# Editing an antibody against the helices of CutA

How does an antibody grip a surface that offers so little to hold? This site on CutA, a divalent-cation tolerance protein from Tsuneonella, lies mostly along two helices. Small glycine, serine and alanine residues sit among a few greasy side chains, with charged groups nearby. A binder has to cover the nonpolar parts without stranding the polar ones.

The target sequence: MSLGAPALIWTPVDTAENARNLAISIVGSGLAACANVIGPIESHFVWKGAMQRSEEYGVLIKLDARTLDAAVAMVEELHVYDVPVVIGWRADSAPPATLAFLAYGLD

The starting antibody Fv: VH: EVQLVQSGAEVKKPGESLRISCKGSGYNLKESMIEWVRQMPGKGLEWMGDIAIGYDFITYSPSFQGHVTISADKSISTAYLQWSSLKASDTAMYYCARMSLTETGALDYWGQGTLVTVSS VL: DIVMTQTPLSLPVTPGEPASISCKSSQSLLIVDDDYLALTWYLQKPGQSPQLLIYWASNRFSGVPDRFSGSGSGTDFTLKISRVEAEDVGVYYCQNRKQRPYTFGQGTKLEIK

Folding the sequences together gives this model.
Amino acid sequence: MSLGAPALIWTPVDTAENARNLAISIVGSGLAACANVIGPIESHFVWKGAMQRSEEYGVLIKLDARTLDAAVAMVEELHVYDVPVVIGWRADSAPPATLAFLAYGLD
Amino acid sequence: EVQLVQSGAEVKKPGESLRISCKGSGYNLKESMIEWVRQMPGKGLEWMGDIAIGYDFITYSPSFQGHVTISADKSISTAYLQWSSLKASDTAMYYCARMSLTETGALDYWGQGTLVTVSS
Amino acid sequence: DIVMTQTPLSLPVTPGEPASISCKSSQSLLIVDDDYLALTWYLQKPGQSPQLLIYWASNRFSGVPDRFSGSGSGTDFTLKISRVEAEDVGVYYCQNRKQRPYTFGQGTKLEIK
């Protein structure tokens, strides 16, 4: 049985508290092995034709690619924003110990 | 109001199969997990496994993996616990409980329990 | 697996007196830098399903009287009832919520007298 590839999800959130809660929820679900809360971050984006800037907190989620689509869906559902940016991607490489950690509980 | 309603008591013989159910209402499936807990007669609580119904994601306690099957039908908000071949040692009360991913992270609402009796 | 050990296993109390139940885990239940302690308490009254009392070691669930309080650190946790009432009779369980399997303690049976 081949192990899944490593995967990541990135999503910004408005406060450190909401970022922490999202991280706790997604790891508690078992869909992801861990999550980092990163911030404060400075966000730059265009909204309704105007340049915007805000302070946010990033959540970087590390998981096995086998649960990536489900985890992205859960992150969107649990997010405090109505229309959050949630981006997941598969990674190309990780050492065996990291792959085992990410896959824990999936087999 | 969050409610979990379990199927009725069962009396079985060793070797028979059984599926019991836990129907939930009053909460968002996508923000919760359903967890199964065994309580053998006169004993404490044992965690068996859980399911994120909205995401078809299932995890088992090592003590129960291979001995039971957890599944769900999300169209009717129902989780299942199933044995292919019951043993006398499976005699117990079986609870389902809801875990809130966003509020408590704990088993905040419990079903009424399903008593399973397996005797020859 | 994280082993949860409760003491005492049997706790007779006089109504109006305080009660204290200990729960020790074989591993720290601390969640990283946030000092979140992944420990919950439940009460199973006679003939009933368990009910949630305390989550995150110290947060009372909705509807739980303020005479119940939880505290702890790392591996040592305590549930206190400041003044025991007749309705508090039952079996109290702690549970690890840090990692699967989410193991329970053996239970502490609280009885009046």

All structures here were generated by models, and the effects on binding were predicted from them, not measured. Numbering runs sequentially along each chain. Antibody residues are labelled VH or VL, and unlabelled residues belong to CutA. Each round was compared with the parent sequence, the best design up to that point.

## Round 1: VH Lys30Thr and VH Met33Val

VH Lys30Thr with VH Met33Val was predicted to be severely damaging. In the parent sequence, these CDR-H1 residues lay against Glu77 and Ser29, respectively. The variant could not be placed reliably on the target, so its contacts were unknown. Short, branched side chains may have lacked the necessary reach.

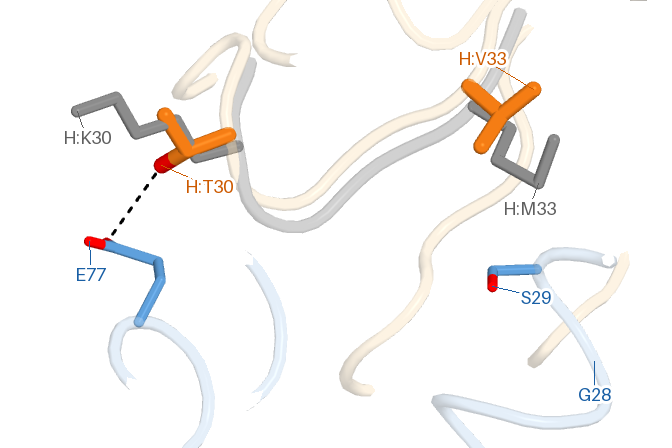
VH Lys30Thr and VH Met33Val near Ser29 and Glu77, with old side chains in gray, new ones in orange and target residues in blue. Throughout, dashed lines are the polar contacts of just the one model drawn; a bond that most other predictions lack is treated as absent in the text.

## Round 2: VH Met33Ser and VH Tyr55Leu

With VH Met33Ser and VH Tyr55Leu, predicted binding was sharply reduced. VH Tyr55, in CDR-H2, had covered Ala70, Ala73 and Met74, a nonpolar patch suited to a broad ring. Both edits removed bulk, a possible reason why no trustworthy pose emerged.

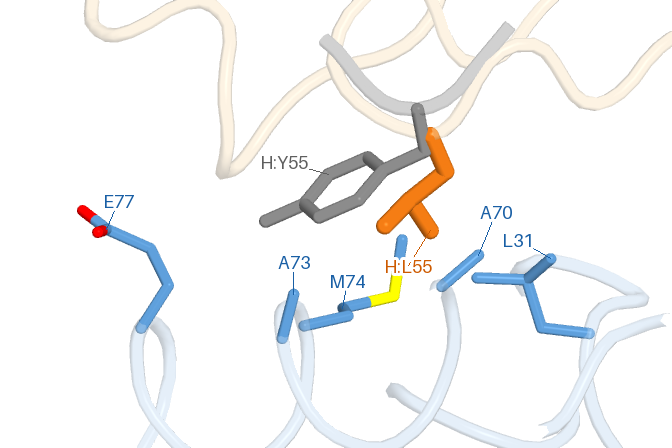
VH Tyr55Leu, overlaid on the parent pose, near Ala70, Ala73 and Met74.

## Round 3: VH Tyr55Asp and VH Leu101Pro

Combining VH Tyr55Asp and VH Leu101Pro was predicted to be very harmful. VH Leu101, in CDR-H3, had touched Ser29 and Met74 while its backbone hydrogen-bonded to Ser25. The variant's placement was uncertain, but proline restricts the backbone, and aspartate seems a poor match for the nonpolar patch under VH Tyr55.

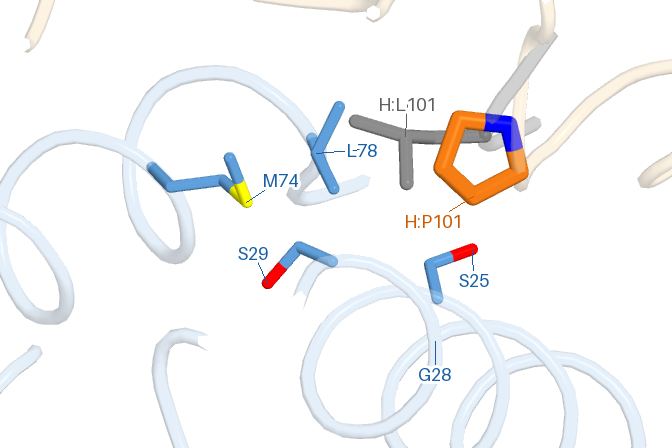
VH Leu101Pro, overlaid on the parent pose, near Ser25, Ser29 and Met74.

## Round 4: VH Glu31His and VH Leu101Gln

Predicted binding was greatly reduced by VH Glu31His and VH Leu101Gln. VH Glu31 had rested on Leu78, close to the like charge of Glu77. Histidine removed that negative charge, while glutamine made the side chain that had faced Met74 polar. The latter may have been costly, though no dependable pose was available to show it.

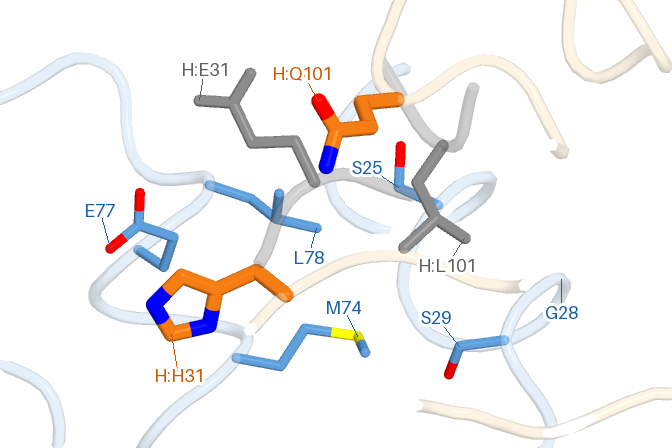
VH Glu31His and VH Leu101Gln, overlaid on the parent pose, near Met74, Glu77 and Leu78.

## Round 5: VH Ile58Thr and VH Gly105Phe

VH Ile58Thr and VH Gly105Phe were together predicted to be advantageous. Neither position had made steady contact before, and VH Thr58 still made none. VH Phe105, however, reached from CDR-H3 onto Gly28, where the absence of a side chain lets a ring approach the helix closely. This plausibly outweighed a lost contact between VH Tyr55 and Ala70, though neither edit was tested alone. Both entered the parent sequence.

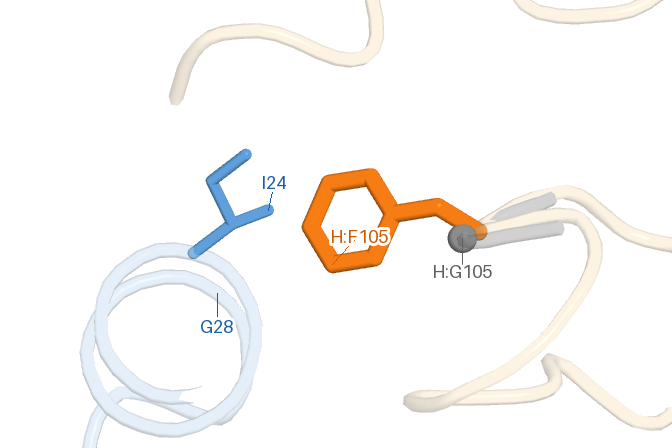
VH Gly105Phe beside Ile24 and Gly28.

## Round 6: VH Glu31Arg and VL Tyr102Phe

After VH Glu31Arg and VL Tyr102Phe, predicted binding was improved. Where glutamate had faced a like charge, VH Arg31 formed a salt bridge with Glu77, hydrogen-bonded to its backbone and packed against both it and Leu78. In CDR-L3, VL Phe102 lost the tyrosine's hydrogen bond to the Gly28 backbone and only grazed that residue. The charge reversal seemed the likelier source of the gain. Both edits were carried forward.

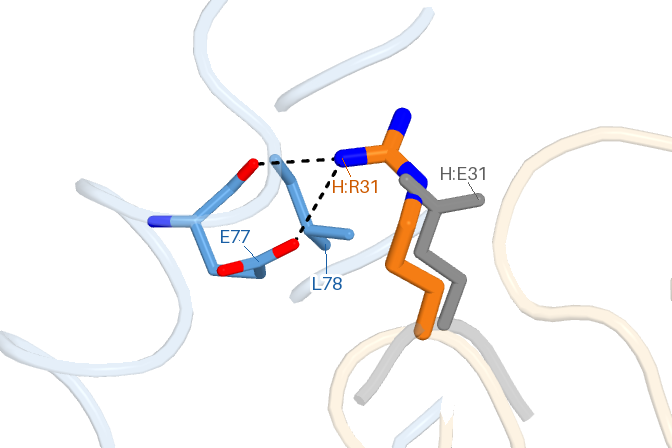
VH Glu31Arg beside Glu77 and Leu78.

## Round 7: VH Arg31Pro and VL Arg100Lys

The pairing of VH Arg31Pro and VL Arg100Lys was predicted to be highly damaging. Proline touched Met74, Glu77 and Leu78 but lost arginine's polar bonds. VL Arg100, in CDR-L3, had hydrogen-bonded to the backbone of Gly28 and Ser29, whereas lysine merely brushed Ser29. VH Asn28, VH Lys30 and VH Met33 also lost contacts, and a new hydrogen bond from VH Tyr55 to Glu77 apparently could not compensate.

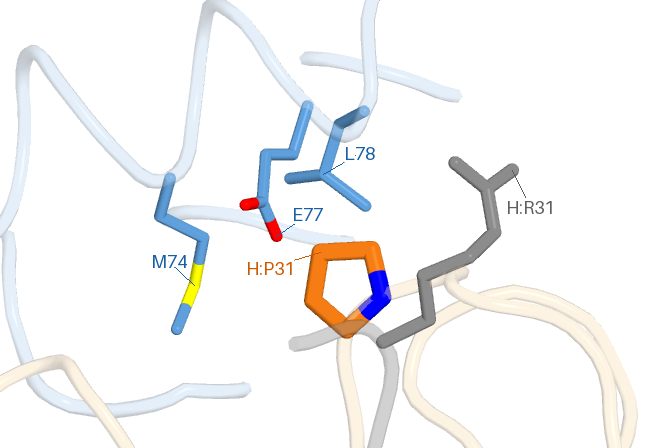
VH Arg31Pro near Met74, Glu77 and Leu78.

## Round 8: VL Gln99Glu and VL Phe102Tyr

VL Gln99Glu and VL Phe102Tyr left predicted binding essentially unchanged. VL position 99 made no steady contact either way, while tyrosine restored the hydrogen bond to Gly28. That bond therefore appeared to matter little, which supported VH Arg31 as the explanation for round 6. The parent sequence was retained.

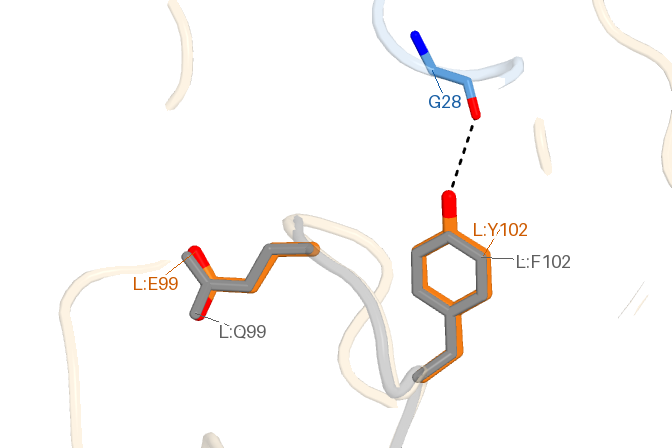
VL Gln99Glu and VL Phe102Tyr, shown with Gly28.

## Round 9: VH Glu103Asp and VH Leu107Met

VH Glu103Asp and VH Leu107Met were predicted to be harmless. These CDR-H3 positions had no lasting contact with CutA before or after, and each edit preserved the side chain's general character. With nothing gained, neither was kept.

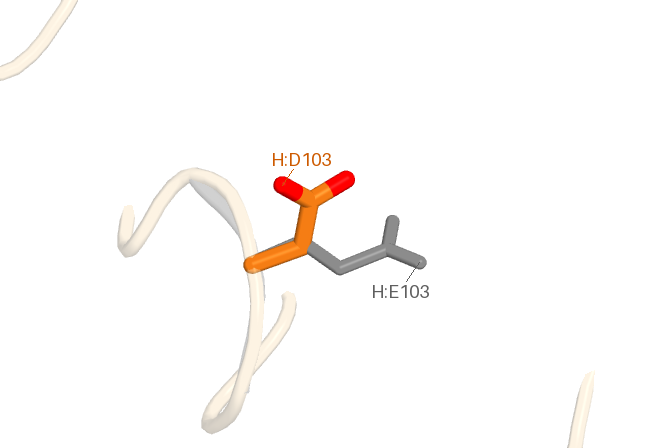
VH Glu103Asp, with no target residue close enough to draw.

## Round 10: VH Phe57Pro and VL Phe102Ala

Introducing VH Phe57Pro and VL Phe102Ala was predicted to be harmful. VH Phe57, in CDR-H2, had spanned Gly30, Leu31, Thr67 and Leu106 in the target's loops, but proline reached only Leu31. VL Ala102 lost even the light touch on Gly28. New contacts elsewhere, including a salt bridge from VL Asp33 to Arg20, seemingly did not repay the lost aromatic coverage.

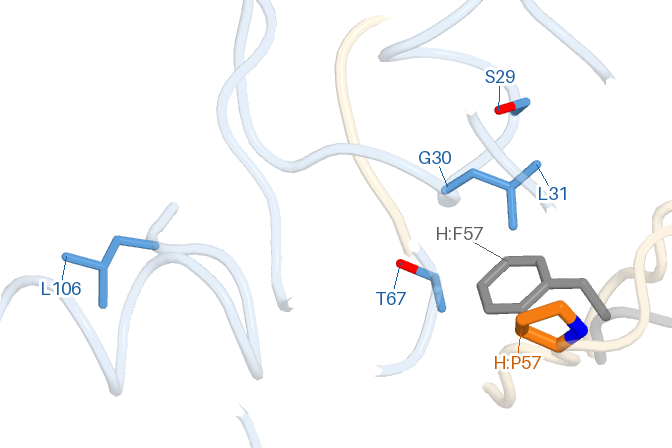
VH Phe57Pro near Gly30, Leu31, Thr67 and Leu106.

## Round 11: VH Tyr55Phe and VH Phe57Glu

Predicted binding was strongly reduced with VH Tyr55Phe and VH Phe57Glu. VH Phe55 kept Ala73 and Met74 but not Ala70. VH Glu57 gave up most of the ring's loop contacts and lay against Leu31 and Ala70. A charge on this nonpolar surface was probably costly, although the missing tyrosine hydroxyl may also have mattered.

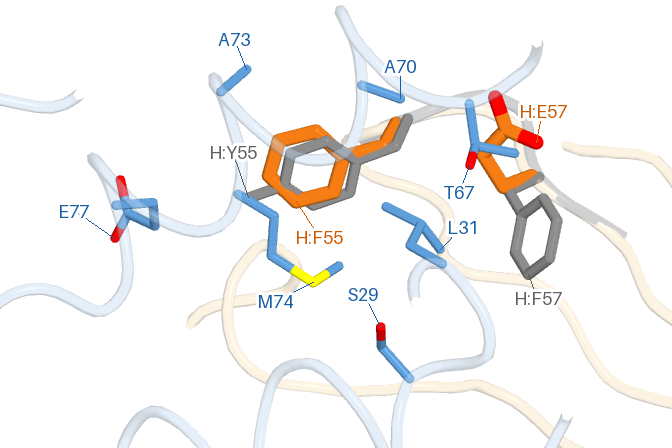
VH Tyr55Phe and VH Phe57Glu near Leu31, Ala70, Ala73 and Met74.

## Round 12: VH Arg31Tyr and VL Val32Met

VH Arg31Tyr alongside VL Val32Met was predicted to be very damaging. Tyrosine still packed against Glu77 and Leu78 but lost the salt bridge and hydrogen bond. In CDR-L1, VL Val32 had rested on Arg20, while methionine only skimmed Ala23 and Ile24. VH Asn28 also lost its hydrogen bond to Glu77. Salt bridges appeared from VH Lys30 to Glu77 and from VL Asp34 to Arg20, suggesting that charge pairing alone was not enough.

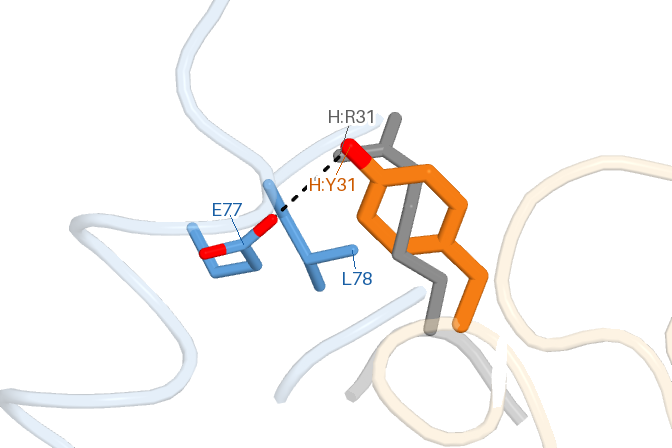
VH Arg31Tyr beside Glu77 and Leu78.

## Round 13: VH Tyr55His and VL Trp56Phe

For VH Tyr55His and VL Trp56Phe, predicted binding was heavily reduced. Histidine kept Ala73 and Met74 but lost Ala70. In CDR-L2, VL Trp56 had lain against Ile24, which phenylalanine no longer steadily reached. Smaller rings may have left nonpolar surface uncovered on both helices.

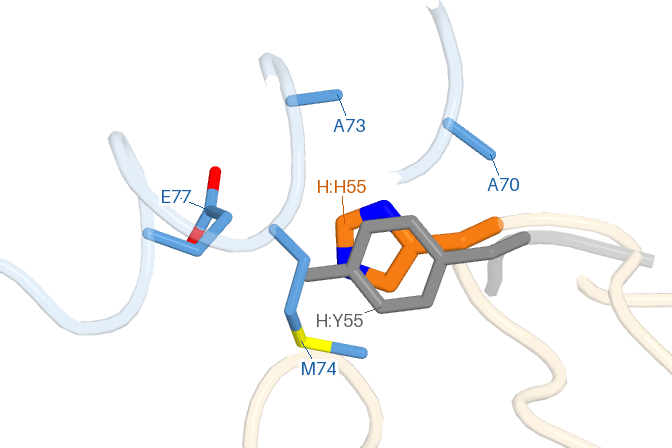
VH Tyr55His near Ala70, Ala73 and Met74.

## Round 14: VH Lys30Ser and VL Arg100Ser

VH Lys30Ser and VL Arg100Ser were predicted to be damaging. VH Ser30 still touched Glu77, but VL Ser100 lost the hydrogen bonds to Gly28 and Ser29. Taken with round 7, this suggested that the exposed backbone there suits arginine's long reach and multiple hydrogen-bond donors.

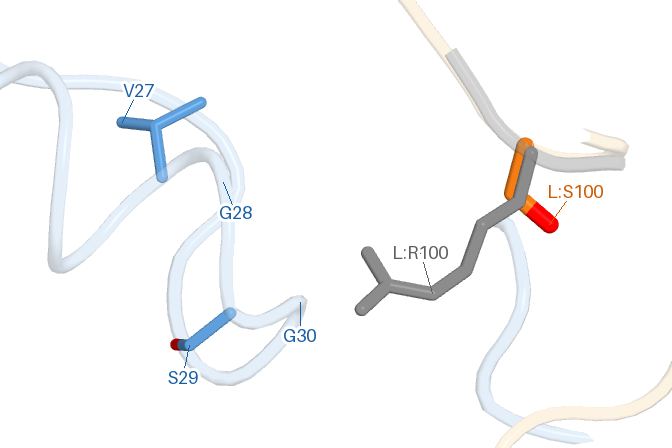
VL Arg100Ser near Gly28 and Ser29.

## Round 15: VH Arg31Asn and VH Thr102Ser

Predicted binding was reduced by VH Arg31Asn and VH Thr102Ser. Short, neutral asparagine lost Glu77 and only grazed Leu78. In CDR-H3, VH Thr102 had lightly touched Ser25 and Leu78, and serine kept just the latter. Losing arginine's bonds was probably the larger cost, despite a new salt bridge from VL Asp33 to Arg20.

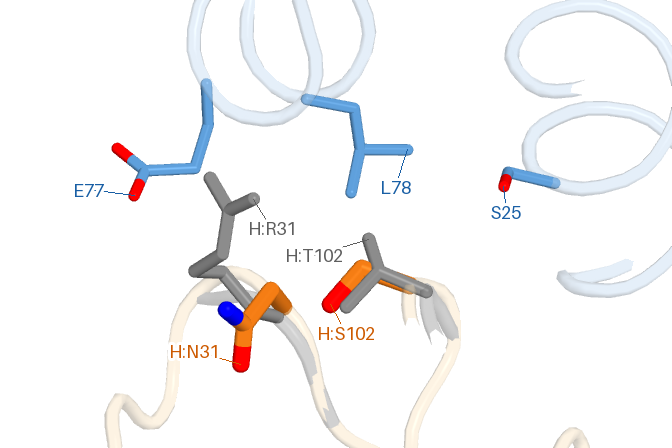
VH Arg31Asn and VH Thr102Ser near Ser25, Glu77 and Leu78.

## What this target wants from a binder

The best design came from round 6 and carried VH Glu31Arg, VH Ile58Thr, VH Gly105Phe and VL Tyr102Phe. Its predicted binding was greatly improved over the start, with moderate confidence in the modelled interface. In that model, VH Phe105 lay against Ile24 and Ser25, and VH Tyr55 again touched Ala70.

The final sequence: VH: EVQLVQSGAEVKKPGESLRISCKGSGYNLKRSMIEWVRQMPGKGLEWMGDIAIGYDFTTYSPSFQGHVTISADKSISTAYLQWSSLKASDTAMYYCARMSLTETFALDYWGQGTLVTVSS VL: DIVMTQTPLSLPVTPGEPASISCKSSQSLLIVDDDYLALTWYLQKPGQSPQLLIYWASNRFSGVPDRFSGSGSGTDFTLKISRVEAEDVGVYYCQNRKQRPFTFGQGTKLEIK

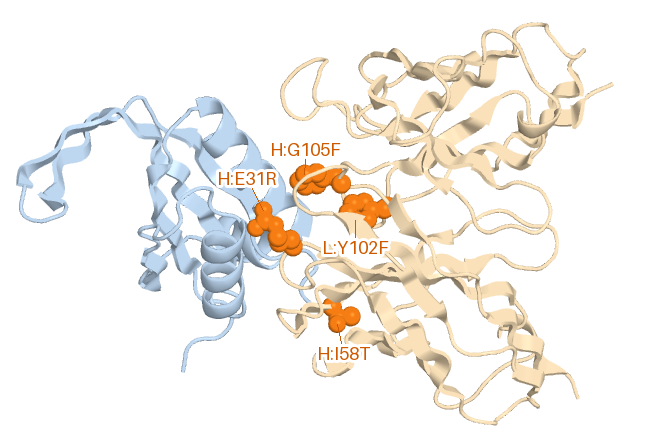
The whole final complex, with CutA in pale blue, the antibody in pale orange and side chains that differ from the start as orange spheres.

The predictions favor arginine in two places: VH 31, pairing with Glu77 next to VH Asn28 and VH Lys30, and VL 100, bonding to the Gly28 and Ser29 backbone. They also favor broad rings, with VH Tyr55 over Ala70, Ala73 and Met74, VH Phe57 across the loops, and VH Phe105 and VL Trp56 at Ile24. VH Met33 and VH Leu101 supplied nonpolar cover around Ser29, while VL Val32 and VL Tyr36 met Arg20. VL 102 appeared to accept either phenylalanine or tyrosine.

Because edits came in pairs, these preferences remain inferences. The predictions argue against an acid facing Glu77, charges on the nonpolar patches, smaller replacements for the contacting rings, and proline at contact positions.